Substitutions in a helical minibinder against a RelE/ParE family toxin

A phenylalanine on one of the target's strands is the landmark of this site, with side chains from two binder helices gathered around it. The target is a type II toxin-antitoxin system RelE/ParE family toxin from Chitinophagaceae, possibly a single domain of it, and the binder has 82 residues. Nothing here is measured in a lab: the structures are computed, and each effect is judged from those predictions.

Target sequence: MEKEIVWTKQAEADFWDIVTYLKECWPPEVLTRFEKALLVKTQLLQKQPSIGFKSHKHSRFRKTFVTKYYAIIYTVKKEQLVILRVVHVRMK

Starting binder sequence: MSELEKEAEKLAFALSDFAQEVAEKAQKNGGSEEIYAIIKNLYQYVGELMNALESGAPKEKIEELIEKASKFLEEAKKKLAQ

In silico complex, binder last:
């Protein structure tokens, strides 16, 4: 059975901050591309939760790109995949 | 960041982009064990490239990873275009 996707409050805030930014500063196609890429990624994560890479320093967290500008930071639990943050690629 | 490290990062993005494109098609059209294995391997190369960059790996190691990952990406594109 596929894992339940769970978003932390911080991850939800990250997402809405990105949506707001893209709506205000870029043509609508940019937001549409981000939303589609995010949907495809979360569906893939349900099937293959281990595709995100781990650093040797922080092995409990995984990171995977949504686009070349954004990434998801997440962790895998027994019954849940928990999205912790959505970040700009150049930001820590 | 060196020119070599910029090349490695660009390749990691290209691998991730292609993997996501393949995943989108597999989600729409039905995927196979082979297709999902290709997706997994593409993401494994992303991780190796990004970890090498994070750790400051020697130039020779980064060059080896670029060569291997580039070859795999081109072979995967060719295979899935057939």
């Amino acid at each position: 059975m596929e894992k339940e996707i769970v978003w932390t409050k911080q991850a939800e805030a990250d997402f809405w901050d990105i949506v707001t930014y893209l709506k205000e500063c870029w043509p609508p196609e940019v937001l549409t591309r981000f939303e589609k890429a995010l949907l495809v990624k979360t569906q893939l994560l349900q099937k293959q939760p281990s595709i995100g890479f781990k650093s040797h320093k922080h092995s409990r967290f995984r990171k995977t790109f949504v686009t070349k500008y954004y990434a998801i930071i997440y962790t895998v639990k027994k019954e849940q995949l928990v999205i912790l943050r959505v970040v700009h690629v150049r930001m820590k | 960041m060196s020119e070599l490290e910029k090349e490695a990062e660009k390749l990691a993005f290209a691998l991730s982009d292609f993997a996501q494109e393949v995943a989108e098609k597999a989600q729409k059209n039905g995927g196979s064990e082979e297709i999902y294995a290709i997706i997994k391997n593409l993401y494994q190369y992303v991780g190796e490239l990004m970890n090498a960059l994070e750790s400051g790996a020697p130039k020779e190691k980064i060059e080896e990873l670029i060569e291997k990952a580039s070859k795999f990406l081109e072979e995967a594109k060719k295979k899935l275009a057939q």

That phenylalanine is the target's F65. The binder's F13 and S16 meet it from the first helix, and V46 and M50 from the second, where they also cover the target's F53. Nearby, the binder's Q20, A23, E24, Q27, Y36, I39 and Y43 lie along a target helix that runs through K36, V40, K41, L44 and K47. Each mutant is made from, and compared with, the best design so far, called the template. All substitutions are in the binder.

S16H is predicted to be very harmful. The small serine rests against the target's F65, and the histidine does too, but binder F13 loses the target's V89, and binder Q20 loses both V40 and its hydrogen bond to the A37 backbone. In this template, the larger ring may disturb how the first helix sits. The serine stays.

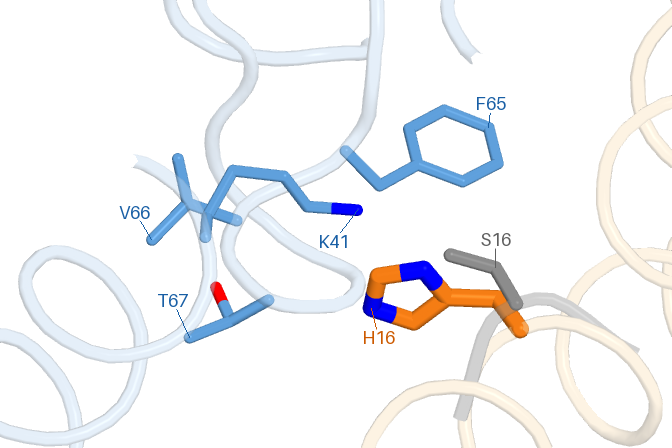
S16H beside the target's K41, F65, V66 and T67, with the old side chain in gray, the new one in orange and target residues in blue. The close-ups each come from a single predicted structure, whose polar contacts are dashed; the text follows the consensus of the predictions, so the two can differ.

With F13W, predicted binding is weaker. The phenylalanine fits among the target's F65, K68 and V89, whereas the tryptophan trades V89 for T67 and the binder shifts. Binder M1, A12 and N51 find new contacts, but Q20 lets go of the target's A37 and V40, and the salt bridge from E24 to the target's K36 breaks. The indole seems too large to fit without moving the helix, and it is not kept.

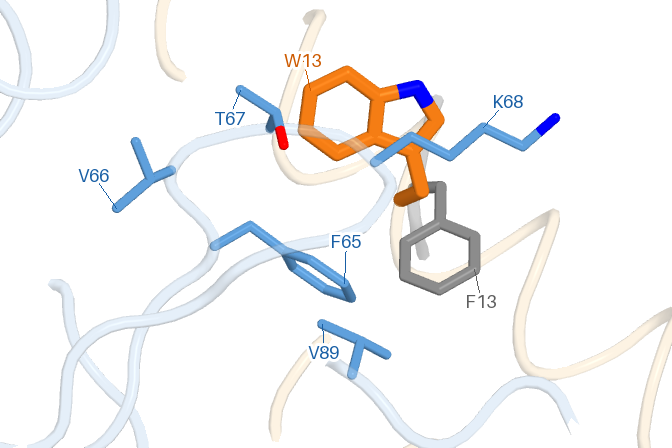
F13W with the target's F65, V66, T67, K68 and V89.

Y36N/Y43K is predicted to destabilize the complex severely. In the template, binder Y36 lies against the target's K47 and Q48, while Y43 covers L44 and I51 and hydrogen-bonds to K41. The mutant cannot be placed reliably, so its contacts are unknown. Losing the rings and putting a lysine near the target's K41 could both be costly, but their effects cannot be separated. Neither substitution is retained.

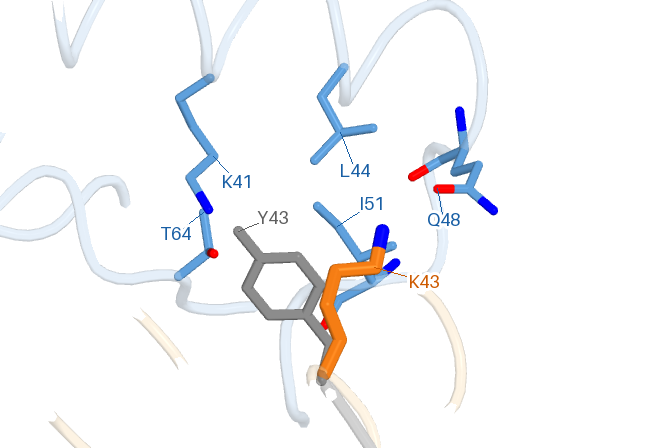
Y43K, laid onto the template's pose, with the target's K41, L44, Q48, I51 and T64.

Y43L on its own is predicted to impair binding greatly, again leaving no dependable pose. Leucine is hydrophobic enough for the target's L44 and I51, but it has neither a flat ring nor a group that can hydrogen-bond to K41. Nonpolar bulk alone is apparently insufficient here, and the template is unchanged.

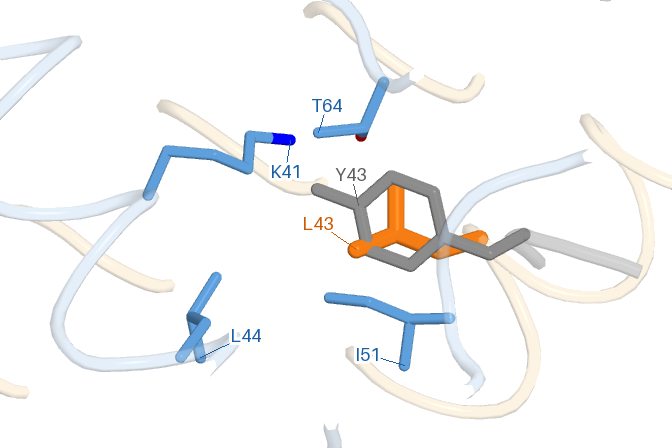
Y43L among the target's K41, L44, I51 and T64.

F13D/S16E makes predicted binding much weaker. Both original residues touch the target's F65, and the mutant has no convincing placement. Although the target's K68 and R90 are close by, carboxylates would be costly to bury against an aromatic face. That is a plausible reason for the pair's result, without saying which matters more, and both are dropped.

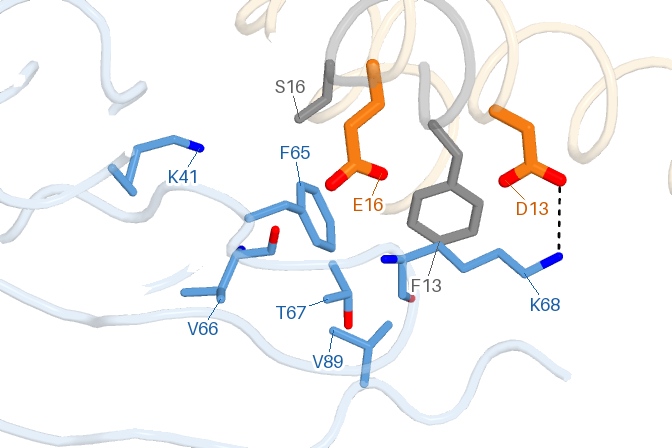
F13D/S16E near the target's K41, F65, V66, T67, K68 and V89.

E24Q/I39V is predicted to be very harmful. Glutamine gives up the salt bridge to the target's K36 and only grazes V40, while the shorter valine no longer holds contact with L44. Binder Q20 moves from the target's A37 and V40 toward L44, and F13 from V89 to T67. These chemically modest substitutions together appear to loosen the binder's register along the target helix. The template keeps E24 and I39.

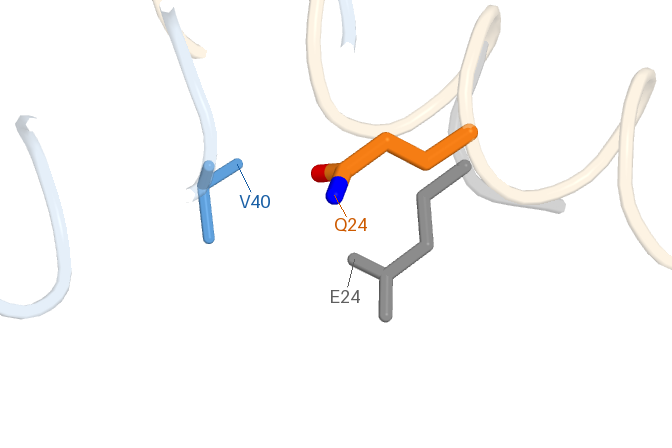
E24Q and the target's V40, with the old binder laid onto the new pose.

Q27L is predicted to improve binding. The glutamine hydrogen-bonds to the backbone of the target's V40, whereas the leucine nestles against Q43, L44 and K47. Long polar side chains such as glutamine and lysine have nonpolar stems, which here join L44 in a surface that leucine can cover. That burial probably outweighs the lost hydrogen bond. This mutant becomes the template.

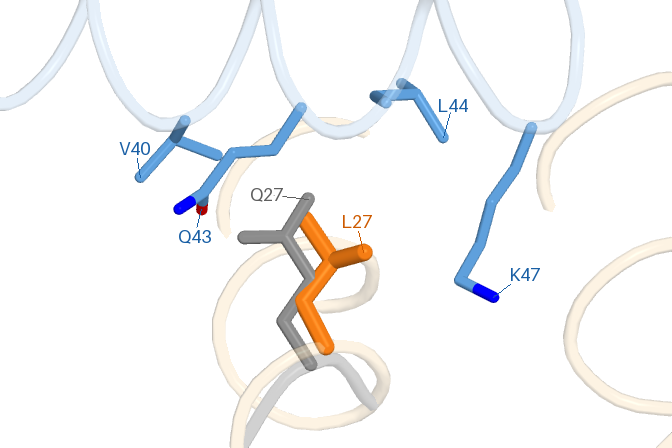
Q27L against the target's V40, Q43, L44 and K47.

Y43H is predicted to stabilize the complex. Like the tyrosine, the histidine hydrogen-bonds to the target's K41 and touches I51, though it no longer reaches L44. Taken with Y43L, this suggests that the position suits a ring able to hydrogen-bond. The contacts do not show why the smaller ring does better. H43 joins L27 in the template.

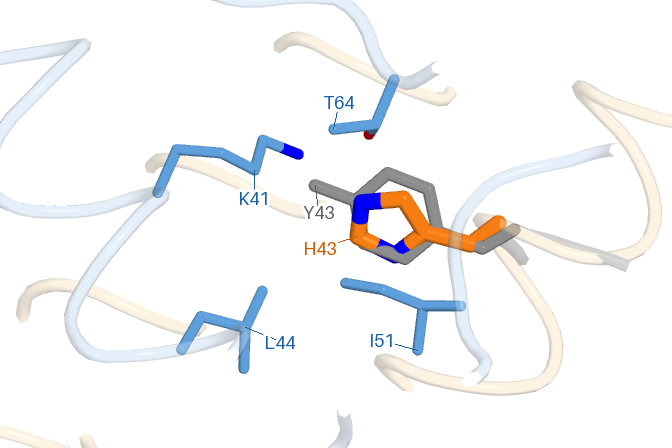
Y43H with the target's K41, L44, I51 and T64.

Predicted binding is weaker with E54M. The binder's E54, which lay against the target's S55 at the start, now only brushes F53. Methionine makes fuller contact with F53, but binder Y36 loses a contact that it has by now formed with the target's L44. The local gain evidently does not pay off, and the glutamate stays.

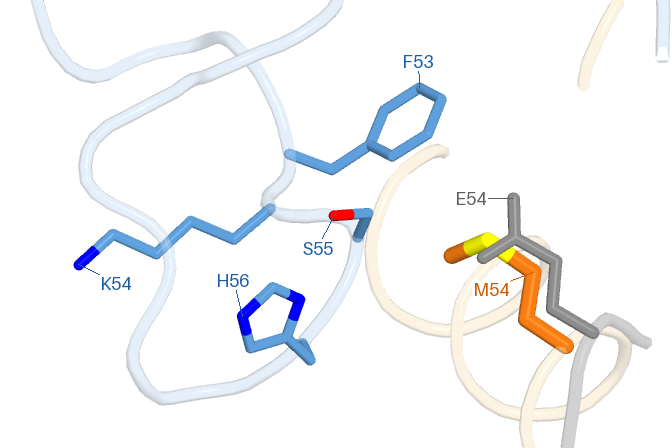
E54M beside the target's F53, K54, S55 and H56.

L27K is predicted to impair binding severely. The leucine's fit against the target's Q43, L44 and K47 gives way to a complex with no trustworthy pose. Lysine would bring a positive charge close to the target's K47 and cover L44 less well, which fits the idea that this spot favors a nonpolar side chain. L27 is kept.

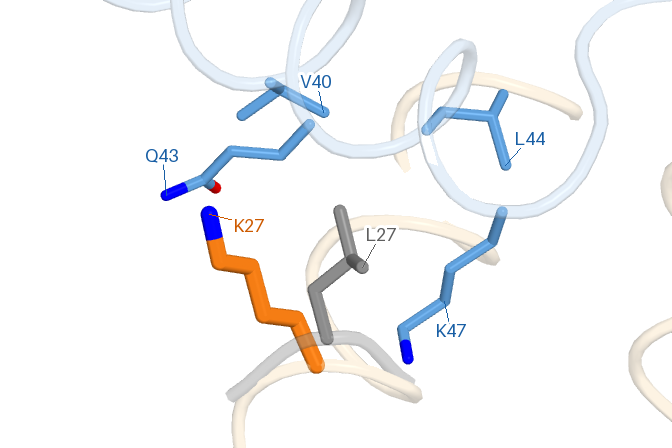
L27K, laid onto the template's pose, with the target's V40, Q43, L44 and K47.

E54L is predicted to be harmful. Where the glutamate lightly touches the target's F53, the leucine finds no lasting partner. It probably leaves a hydrophobic group exposed at the edge of the interface, so there is little to offset the lost charge. It is set aside.

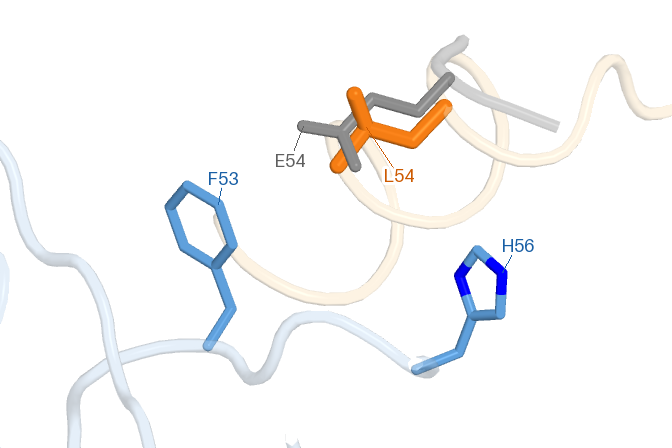
E54L near the target's F53 and H56.

For F13R/G47S, predicted binding is far weaker. Arginine still touches the target's F65 and hydrogen-bonds to the K68 backbone, but it gives up the phenylalanine's packing with K68 and V89. The serine meets the target's F53 more fully than the glycine did. Elsewhere, the salt bridge from binder E9 to the target's R90 disappears, as does the packing of Y36 against Q48. An arginine so near K68 and R90 is a reasonable suspect, though the serine may share the blame. Neither goes forward.

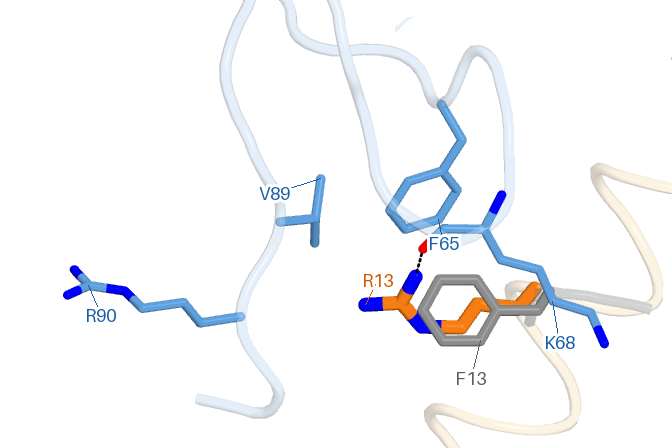
F13R with the target's F65, K68, V89 and R90.

H43Y/M50Y is predicted to destabilize the complex greatly. Y43 keeps the hydrogen bond to the target's K41 and regains L44, and Y50 touches F53 and F65 just as the methionine does, so the contacts do not explain the loss. Returning to Y43 undoes an earlier gain, and a rigid ring at 50 may fit less well than a flexible methionine, but M50Y is not tested alone. The template holds.

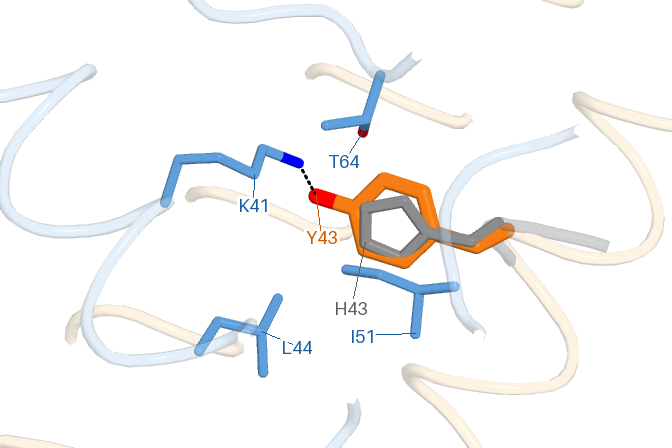
H43Y among the target's K41, L44, I51 and T64.

E24M is predicted to be very harmful. The glutamate pairs with the target's K36 while its stem lies on V40, and with methionine the binder's position becomes uncertain. Methionine could supply nonpolar contact but cannot form the salt bridge. Since E24Q/I39V also removes this charge, the simplest inference is that the charge matters. E24 remains.

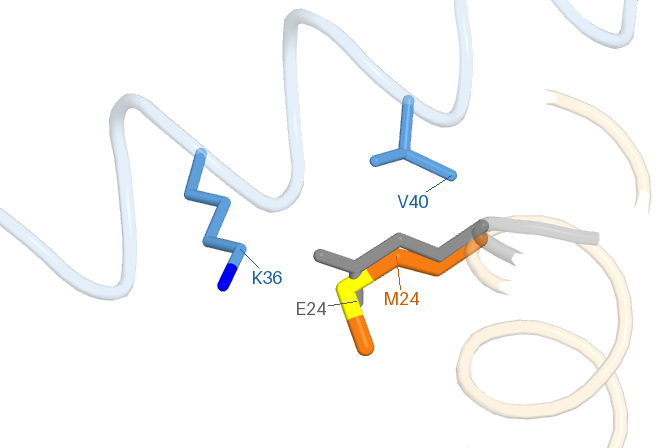
E24M with the target's K36 and V40.

E54I is predicted to impair binding. The glutamate's faint contact with the target's F53 is exchanged for an equally faint one with S55. Methionine, leucine and isoleucine all fall short here, whether or not they reach F53, so this rim position seems to prefer a polar or acidic residue, perhaps because the target's K54 and H56 are nearby. The glutamate is retained.

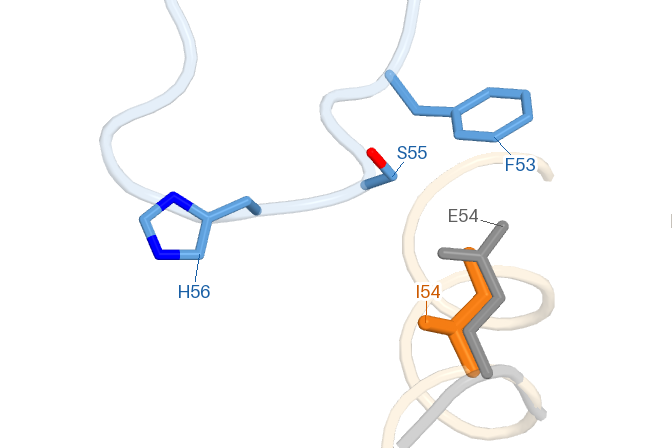
E54I near the target's F53, S55 and H56.

S16H/Q44K makes predicted binding stronger. The histidine keeps the serine's contact with the target's F65, and now also lies against V66 and hydrogen-bonds to its backbone. Binder position 44 has no persistent target contact as either glutamine or lysine. The new contacts point toward H16, yet S16H alone was predicted to be very harmful in the starting design. The difference could come from L27 and H43, from K44, or from their combination, and these mutants cannot settle which. Both substitutions enter the template.

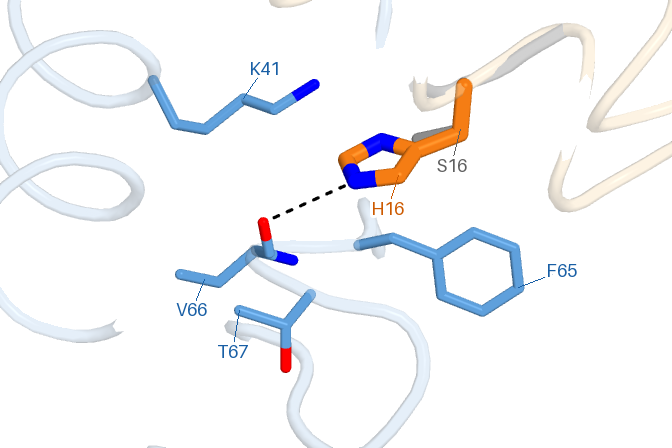
S16H with the target's K41, F65, V66 and T67.

Y36D is predicted to destabilize the complex. Aspartate forms a salt bridge with the target's K47 and preserves the backbone hydrogen bond to Q48, but the ring's coverage of L44, K47 and Q48 is gone. Binder L27 also slides off the target's L44 and K47 toward V40. An exposed ion pair appears to be a poor substitute for a ring that covers this patch and may support the neighboring leucine. Y36 stays.

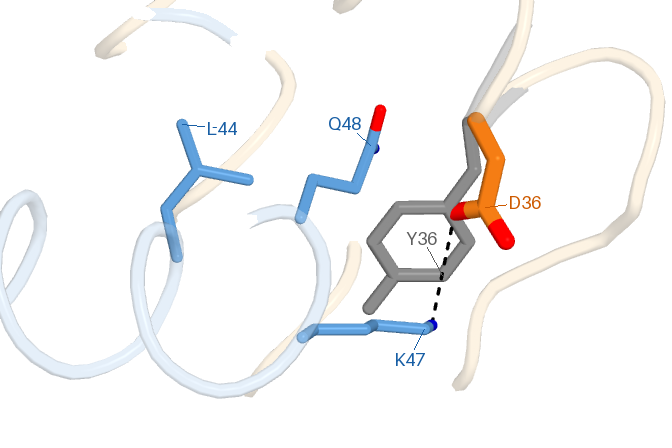
Y36D beside the target's L44, K47 and Q48.

A23P is predicted to impair binding drastically. The alanine sits against the target's L44, and the proline mutant has no reliable pose. Proline lacks the amide hydrogen needed within a helix, so it probably distorts the stretch carrying binder Q20, E24 and L27. It is not adopted.

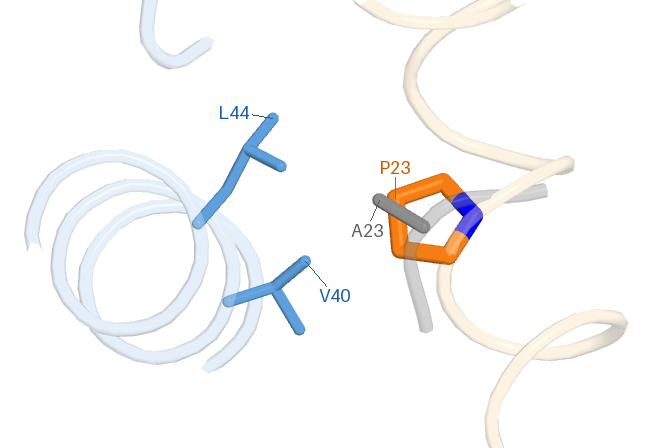
A23P with the target's V40 and L44.

The best design overall carries S16H/Q27L/Y43H/Q44K. Its predicted binding is much stronger than that of the starting design, and its interface is modelled with confidence.

Final binder sequence: MSELEKEAEKLAFALHDFAQEVAEKALKNGGSEEIYAIIKNLHKYVGELMNALESGAPKEKIEELIEKASKFLEEAKKKLAQ

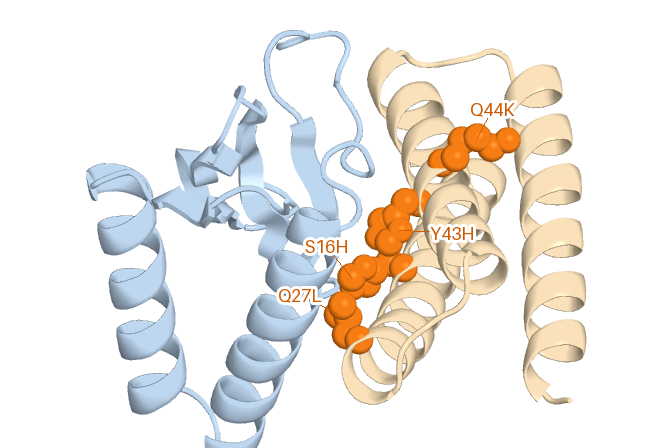
The whole final complex, with the target in pale blue, the binder in pale orange and the side chains that differ from the start as orange spheres.

Against this target, the predictions favor a binder that covers two nonpolar patches. Around the target's F65 and F53, that means phenylalanine at binder position 13, accompanied by V46 and M50. Histidine at 16 can add a hydrogen bond to the target's V66 backbone, but it is favored only in the company of L27, H43 and K44. Around the target's L44, the preferred set is a small helix-forming residue at 23, leucine at 27, an aromatic ring at 36 and the original isoleucine at 39.

Polar contacts frame these patches. The predictions favor a hydrogen-bonding ring at binder position 43 facing the target's K41, with histidine ahead of tyrosine, and glutamate at 24 facing K36. The best design also pairs binder E9 with the target's R90, Q20 with K41 and the A37 backbone, and N51 with the K54 backbone, though these binder positions are never varied. The predictions weigh against tryptophan at 13, charged residues on the nonpolar patches, leucine at 43, hydrophobic residues at the rim position 54, and proline in the middle of the first helix.